# Mutations in a helical minibinder against a bacterial DNA repair methyltransferase

The chosen site on bacterial methylated-DNA--[protein]-cysteine S-methyltransferase mixes exposed leucines with acidic and basic side chains, spread over loops and helices. A binder must cover the nonpolar patches without stranding the neighboring charges or backbone groups away from water. All structures and binding effects described here are computed, not measured, and may be mistaken.

Target sequence: MLGCITFIKNVKKNSFAERVRDAVRQIPRGETRSYREVARAIGHPGAARAVGTVMKNNHDLSVPCHRVIRANGEIGGFNRGGSEAKKKLLKLESAI

Starting binder, 64 residues: PSLSELERRFEEMSKKELKNGSKKIRRVVRRHRREIKRRIEEGESPEMLRDVLEMVLIQVEVMQ

Computed backbone of the complex, before any changes:
Amino acid sequence: MLGCITFIKNVKKNSFAERVRDAVRQIPRGETRSYREVARAIGHPGAARAVGTVMKNNHDLSVPCHRVIRANGEIGGFNRGGSEAKKKLLKLESAI
Amino acid sequence: PSLSELERRFEEMSKKELKNGSKKIRRVVRRHRREIKRRIEEGESPEMLRDVLEMVLIQVEVMQ
Repeated sequence: MLGCITFIKNVKKNSFAERVRDAVRQIPRGETRSYREVARAIGHPGAARAVGTVMKNNHDLSVPCHRVIRANGEIGGFNRGGSEAKKKLLKLESAI
Repeated sequence: PSLSELERRFEEMSKKELKNGSKKIRRVVRRHRREIKRRIEEGESPEMLRDVLEMVLIQVEVMQ
């Protein structure tokens, strides 16, 4: 049992998307990172657009996608209520 | 607000929307109720539950 379940989870965790989700999970409440910073943190500096796509398609509530914003400080989109919800969450967290 | 208060707000919002909400909002609320129940049963940390509850409450708020 351990080997089979562990292997399946490890394969899933090694995907680009799961590496993005794991990196984003590490962003504390009250902080933000840019899409570029996330891409860099997972060893793919230039994949900021792909990071955005992973965030757009993310349905796991444990991944705080609202904490990822554009490098110029613009909020950007958010699949759980758009930029309005994202801004409200960031203000509630004192991240902006 | 405390985790207990966020849970109370979520339950109050859920009851209201399941009774009176649009089909789209009711579907979102049912999904969140199921997911939050699962996280609580699995022993999710209070910090994560706070983040999740705030996220889903604000999502439903802006959908109004």

The binder's second helix lies against the target loop around L61, while its third helix runs past target R29, R80 and A85 to L92. Each mutant is compared with the template, the best design up to that point. Target residues are labeled as such; all others belong to the binder.

## M to Y at position 55, Q to Y at position 59

Relative to the template, the two tyrosines make a far poorer predicted binder, and both are discarded. On the third helix, M55 originally rests against target F78, R80 and L89, and Q59 against target R80. The mutant cannot be placed reliably. Rigid aromatic rings may not fit where the flexible chains do.

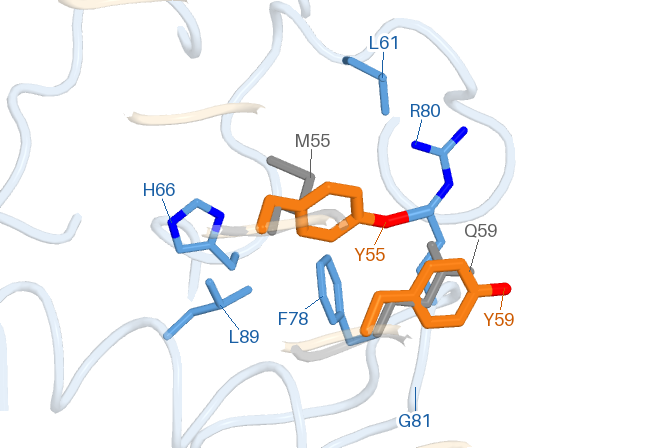
M to Y at position 55 and Q to Y at position 59 near target F78, R80 and L89, with old side chains gray, new ones orange and target residues blue. Throughout, dashed lines are the polar contacts of just the one model drawn; the text follows the consensus of the predictions, so the two can differ.

## R to M at position 39, E to R at position 41

When introduced into the second helix, M39 and R41 improve predicted binding, and this mutant becomes the template. M39 keeps the contact with target S62 but gives up the salt bridge from R39 to target D60. Position 41 makes no lasting target contact in either form, and H32 leaves target L61. E54 is no longer close to the like charge of target E93, but the contacts do not clearly explain the gain.

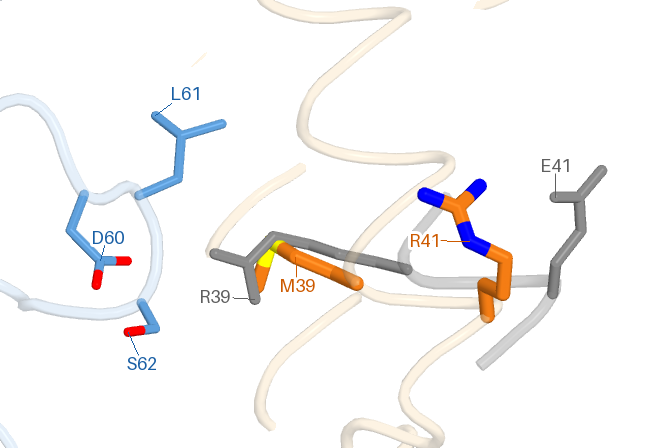
R to M at position 39 and E to R at position 41, with target D60, L61 and S62.

## E to Q at position 35, V to T at position 56

Following these two mutations, the modelled complex is about equally stable, so the template stays. Q35 touches target L61 as E35 does, and adds hydrogen bonds to the backbone of target H59 and L61; an amide can donate such bonds, whereas a carboxylate cannot. H32 returns to target L61, but the more polar T56 loses the contact that V56 makes with it. Gains and losses may cancel.

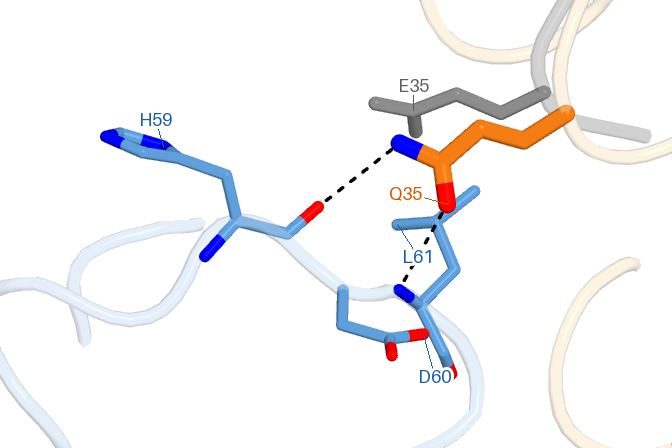
E to Q at position 35 beside target H59, D60 and L61.

## M to E at position 55, Q to M at position 59, V to L at position 62

If these three mutations enter the third helix, the predicted verdict is severe impairment, and none is kept. In the template, M55 meets target L61, F78, R80 and L89, Q59 meets target R80, and V62 meets target E84 and A85. No dependable model of the mutant complex emerges. Burying a carboxylate among the largely nonpolar neighbors of position 55 is one plausible cost.

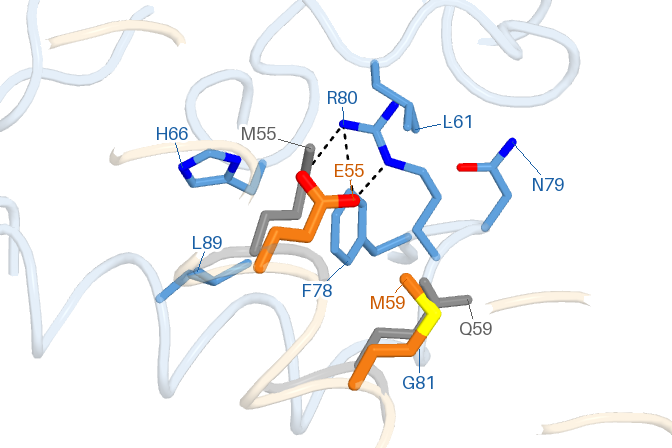
M to E at position 55 and Q to M at position 59 near target L61, F78, R80 and L89.

## E to W at position 35, M to S at position 48

With W35 and S48, the binder is predicted to hold the target more firmly, and both pass into the template. Where E35 touches only target L61, W35 covers target D60 and L61 and hydrogen-bonds to target S62. The short S48 only grazes that serine, which M48 rests on.

R31 gains a hydrogen bond to the backbone of target H59, and R31 and H32 both reach target L61. V52 and V56 leave that leucine, and M55 leaves target F78. The second helix's broader grip on the loop may outweigh these losses.

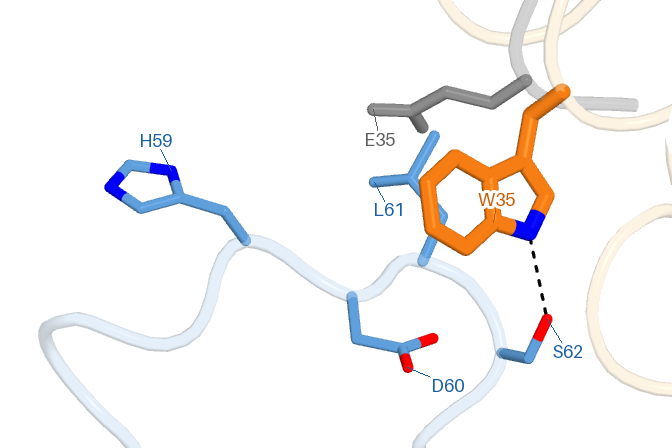
E to W at position 35 beside target H59, D60, L61 and S62.

## S to R at position 48, Q to L at position 59

After these mutations, predicted affinity is lower, and the template is retained. R48 reaches farther than serine, contacting target S62 and hydrogen-bonding to the backbone of target R25 and S62, but it brings positive charge near target R67. L59 still lies against target R80. R31 loses its hold on the loop, and W35 its hydrogen bond. Repulsion and this weaker grip could outweigh the new bonds.

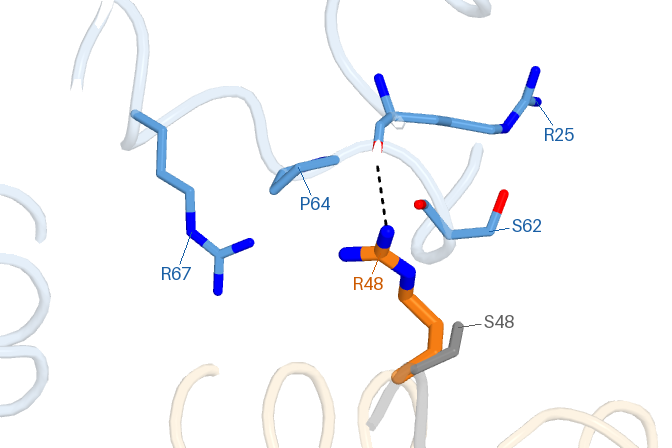
S to R at position 48 among target R25, S62, P64 and R67.

## M to Q at position 39, I to L at position 58

Relative to the template, Q39 and L58 give a much poorer predicted binder and are dropped. M39 only brushes target S62, whereas I58 nestles against target A85, K88 and L89. The mutant has no reliable binding geometry. Moving the side-chain branch outward at position 58 may spoil the fit to this target helix, although Q39 could also be responsible.

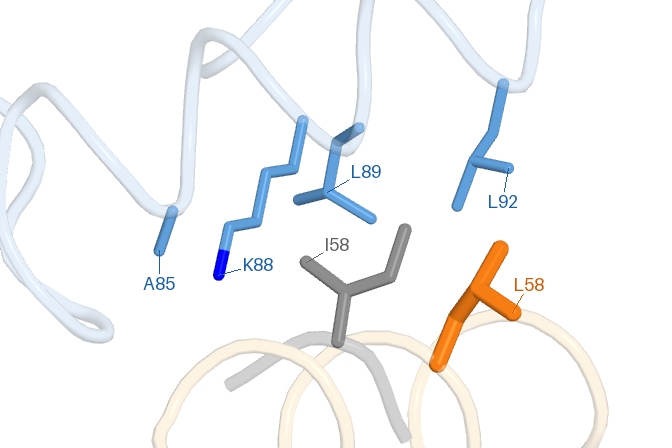
I to L at position 58 against target A85, K88, L89 and L92.

## V to I at position 52, E to K at position 61

Introduced together, I52 and K61 greatly impair predicted binding, and neither is carried forward. In the template, V52 contacts target S62 and E61 forms a salt bridge with target K88. The mutant's placement is uncertain, but the charge reversal would set lysine against lysine, and the larger I52 may crowd the loop.

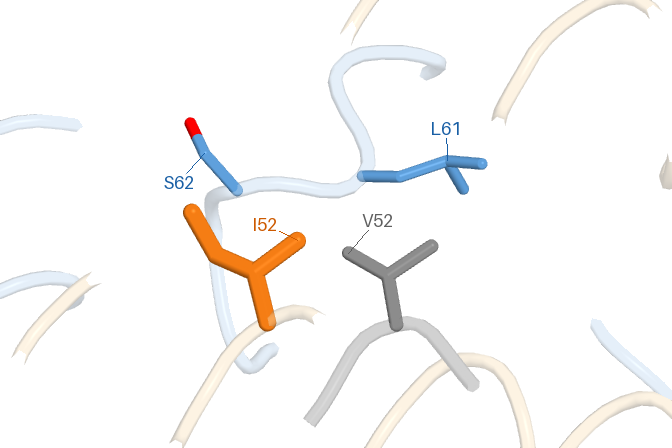
V to I at position 52 beside target L61 and S62.

## R to K at position 50, Q to R at position 59

Following these mutations, the computed complex is much less stable, leaving the template unchanged. K50 avoids the close approach of R50 to target R29, and V52 regains target L61. R59 keeps glutamine's contact with target R80 but now pairs two cations, a possible penalty. The loop contacts of R31 and the hydrogen bond of W35 also disappear.

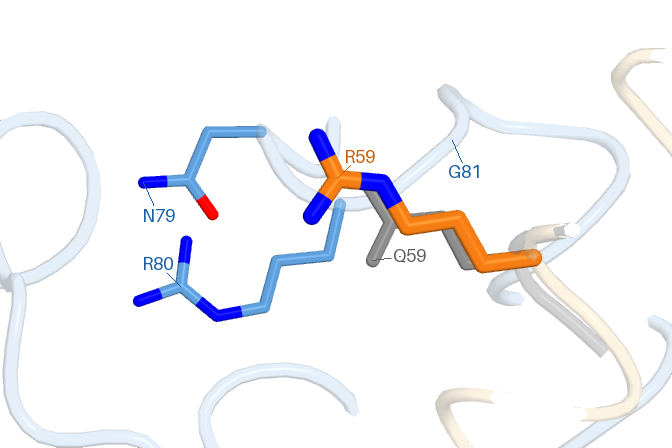
Q to R at position 59 near target N79, R80 and G81.

## R to T at position 31, H to W at position 32

If T31 and W32 are introduced, the prediction is a large impairment, so both are set aside. Threonine, much shorter than R31, loses the hydrogen bond to the backbone of target H59 and the contact with target L61. W32 touches target L61, as histidine does. W35 and V52 lose their interactions with target S62, and M55 trades target H66 for F78, suggesting a shift across the interface.

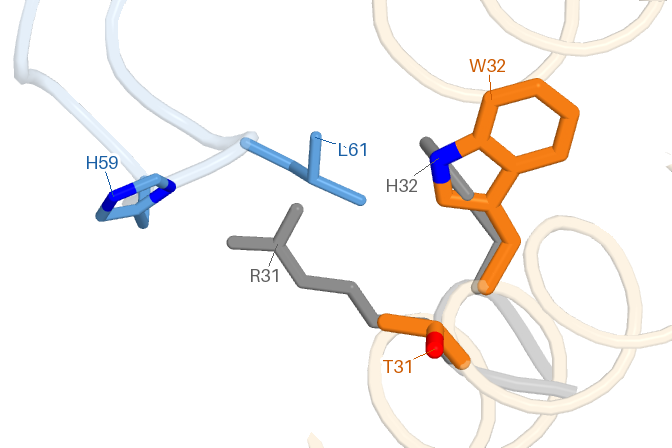
R to T at position 31 and H to W at position 32 beside target H59 and L61.

## R to T at position 31, M to L at position 39

With T31 and L39, the binder is expected to hold the target far less firmly, and the template stands. L39 moves onto target L61, as do V52 and M55, but T31 again makes no lasting contact and W35 again loses its hydrogen bond. The shared threonine is a likely cause in this template, though it is never tested alone. Extra packing on target L61 does not appear to compensate.

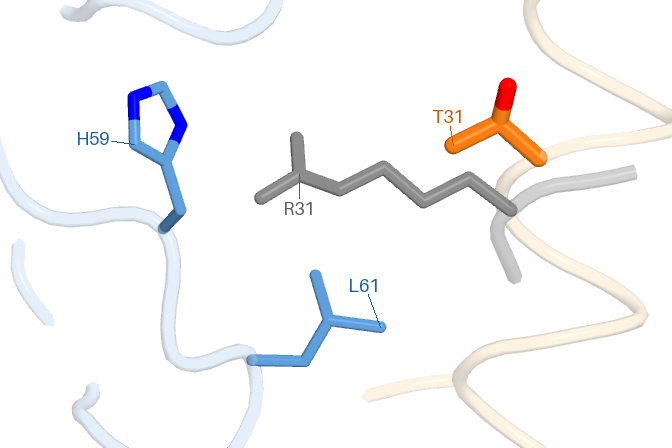
R to T at position 31 beside target H59 and L61.

## H to D at position 32, W to Q at position 35, V to A at position 52

After these three mutations, predicted affinity is higher, and the mutant becomes the template. D32 keeps the contact with target L61 and adds a salt bridge to target R80. Q35 still covers target D60 and L61, replacing tryptophan's hydrogen bond to target S62 with bonds to the backbone of target H59 and L61.

The smaller A52 contacts target L61 instead of S62. I36 and M39 also close on that leucine, and M39 settles on target S62. R31 loses its loop contacts, so these are evidently dispensable here. The combination seems to seat the loop more snugly, but no single mutation can be credited.

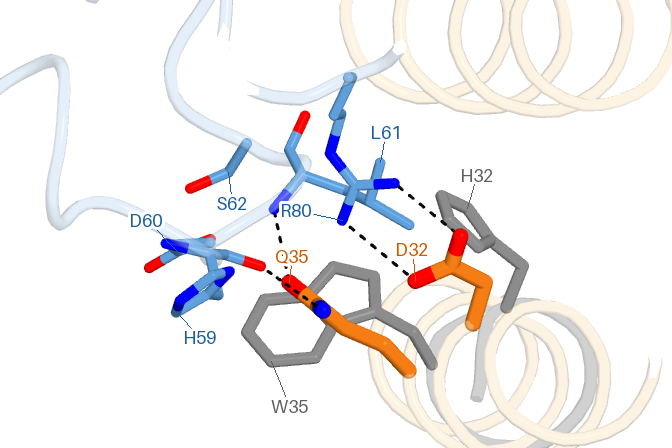
H to D at position 32 and W to Q at position 35, with target H59, D60, L61, S62 and R80.

## D to S at position 32, Q to K at position 59

Relative to the new template, S32 and K59 make a much poorer predicted binder and are rejected. S32 loses the salt bridge to target R80 and scarcely reaches target L61. K59 abandons glutamine's hydrogen bond and packing with target R80, only skimming target A85. R31 binds target H59, while M39 leaves target L61. Stripping the target arginine of both partners probably accounts for much of the loss.

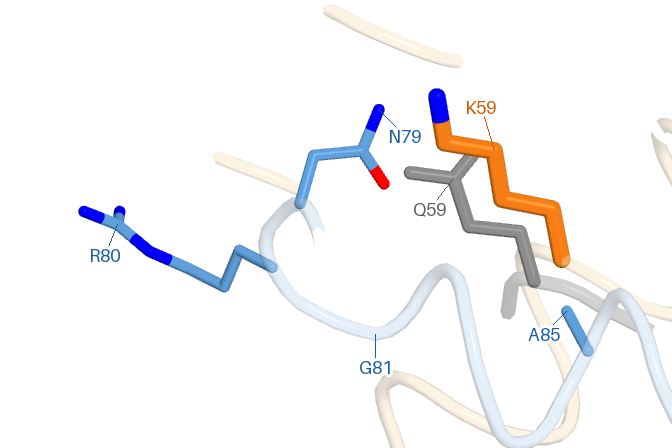
Q to K at position 59 near target N79, R80, G81 and A85.

## A to Y at position 52, V to A at position 62

When introduced, Y52 and A62 severely impair predicted binding, and the template is kept. A52 lies against target L61, and V62 against target G81, E84, A85 and K88. No trustworthy arrangement is found for the mutant. Tyrosine may overfill the first site, while alanine may leave the second uncovered.

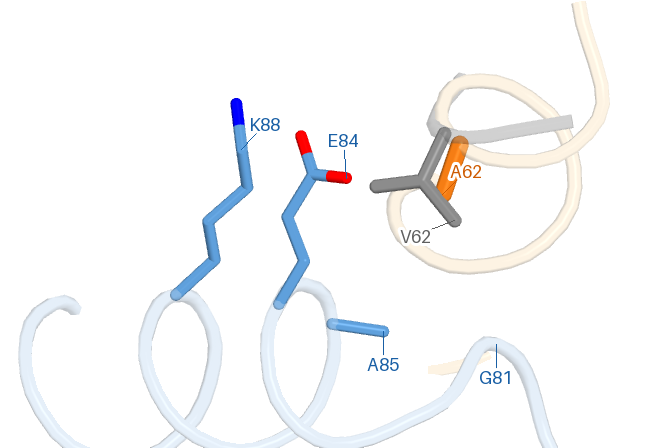
V to A at position 62, laid onto the template's pose, with target G81, E84, A85 and K88.

## S to L at position 48, M to V at position 55

Following these mutations, the modelled complex is about as stable as before, and neither is adopted. L48 makes fuller contact with target S62 than serine does. V55 keeps methionine's contacts with target L61 and L89 but not with target H66. M39 withdraws from the loop, and R31 engages target H59. Position 55 thus seems to tolerate a smaller aliphatic side chain, at least alongside L48.

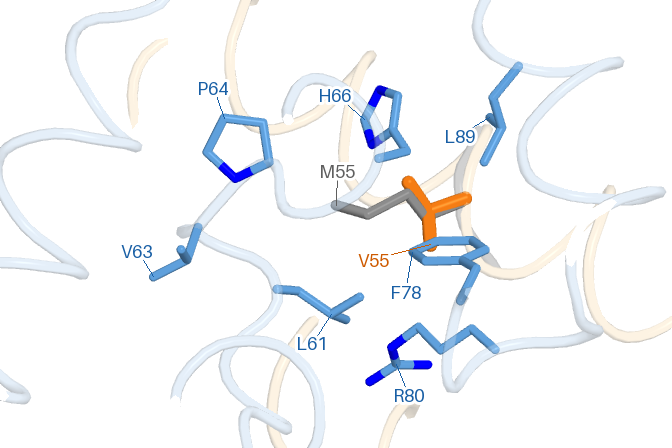
M to V at position 55 among target L61, H66, F78, R80 and L89.

## R to K at position 31, Q to N at position 59

If K31 and N59 are introduced, the predicted verdict is essentially no change, and the template remains. R31 now sits near the like charge of target R80, whereas K31 has no persistent target contact. N59 stays against target R80 but hydrogen-bonds to the backbone of target G81 instead. A shorter amide apparently serves about as well.

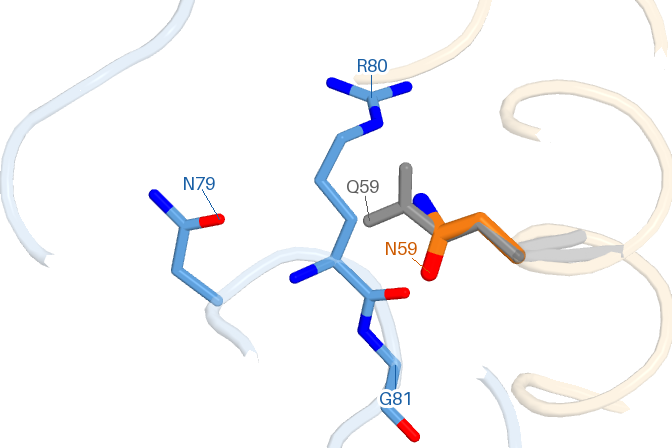
Q to N at position 59 near target N79, R80 and G81.

## R to L at position 50, I to V at position 58

With L50 and V58, the binder is predicted to hold the target about as firmly, and the template is unchanged. L50 removes a positive charge near target R29 and only just touches it, with no evident net benefit. V58 preserves isoleucine's contacts with target A85, K88 and L89, perhaps because both residues branch at the beta carbon.

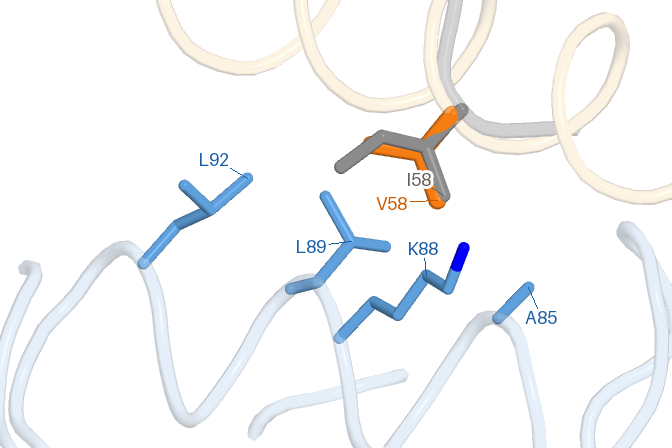
I to V at position 58 against target A85, K88, L89 and L92.

## The final design and what the target wants

The best design carries D32, Q35, M39, R41, S48 and A52 in place of the starting residues. It is predicted to bind far better than the starting binder, with a confidently modelled interface.

Final sequence: PSLSELERRFEEMSKKELKNGSKKIRRVVRRDRRQIKRMIREGESPESLRDALEMVLIQVEVMQ

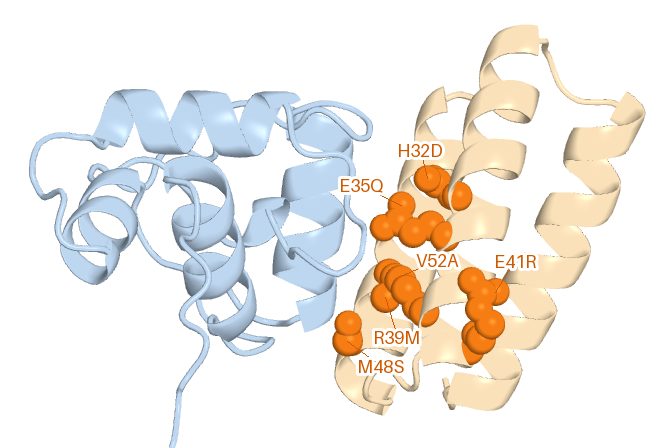
The final complex, with the target pale blue, the binder pale orange and side chains that differ from the start as orange spheres.

The predictions favor enclosing target L61 with nonpolar side chains from both helices: I36, M39, a small residue at 52, M55 and V56. They also favor a hydrogen-bond donor at 35 for the loop, and an acid at 32 with a neutral amide at 59 for target R80. Along the target helix bearing A85 and L89, they favor an aliphatic residue at 55, isoleucine or valine at 58, and valine at 62. Acidic D51, E54 and E61 pair with target R29, R67 and K88, although D51 and E54 are never varied.

Because every mutant combines changes, the cautions are inferences. The predictions disfavor positive charge at 48, 59 or 61 near the target's basic residues, nonpolar or aromatic replacements at 59, tyrosine or glutamate at 55, added bulk at 52, and shortening R31 to threonine while it grips the loop.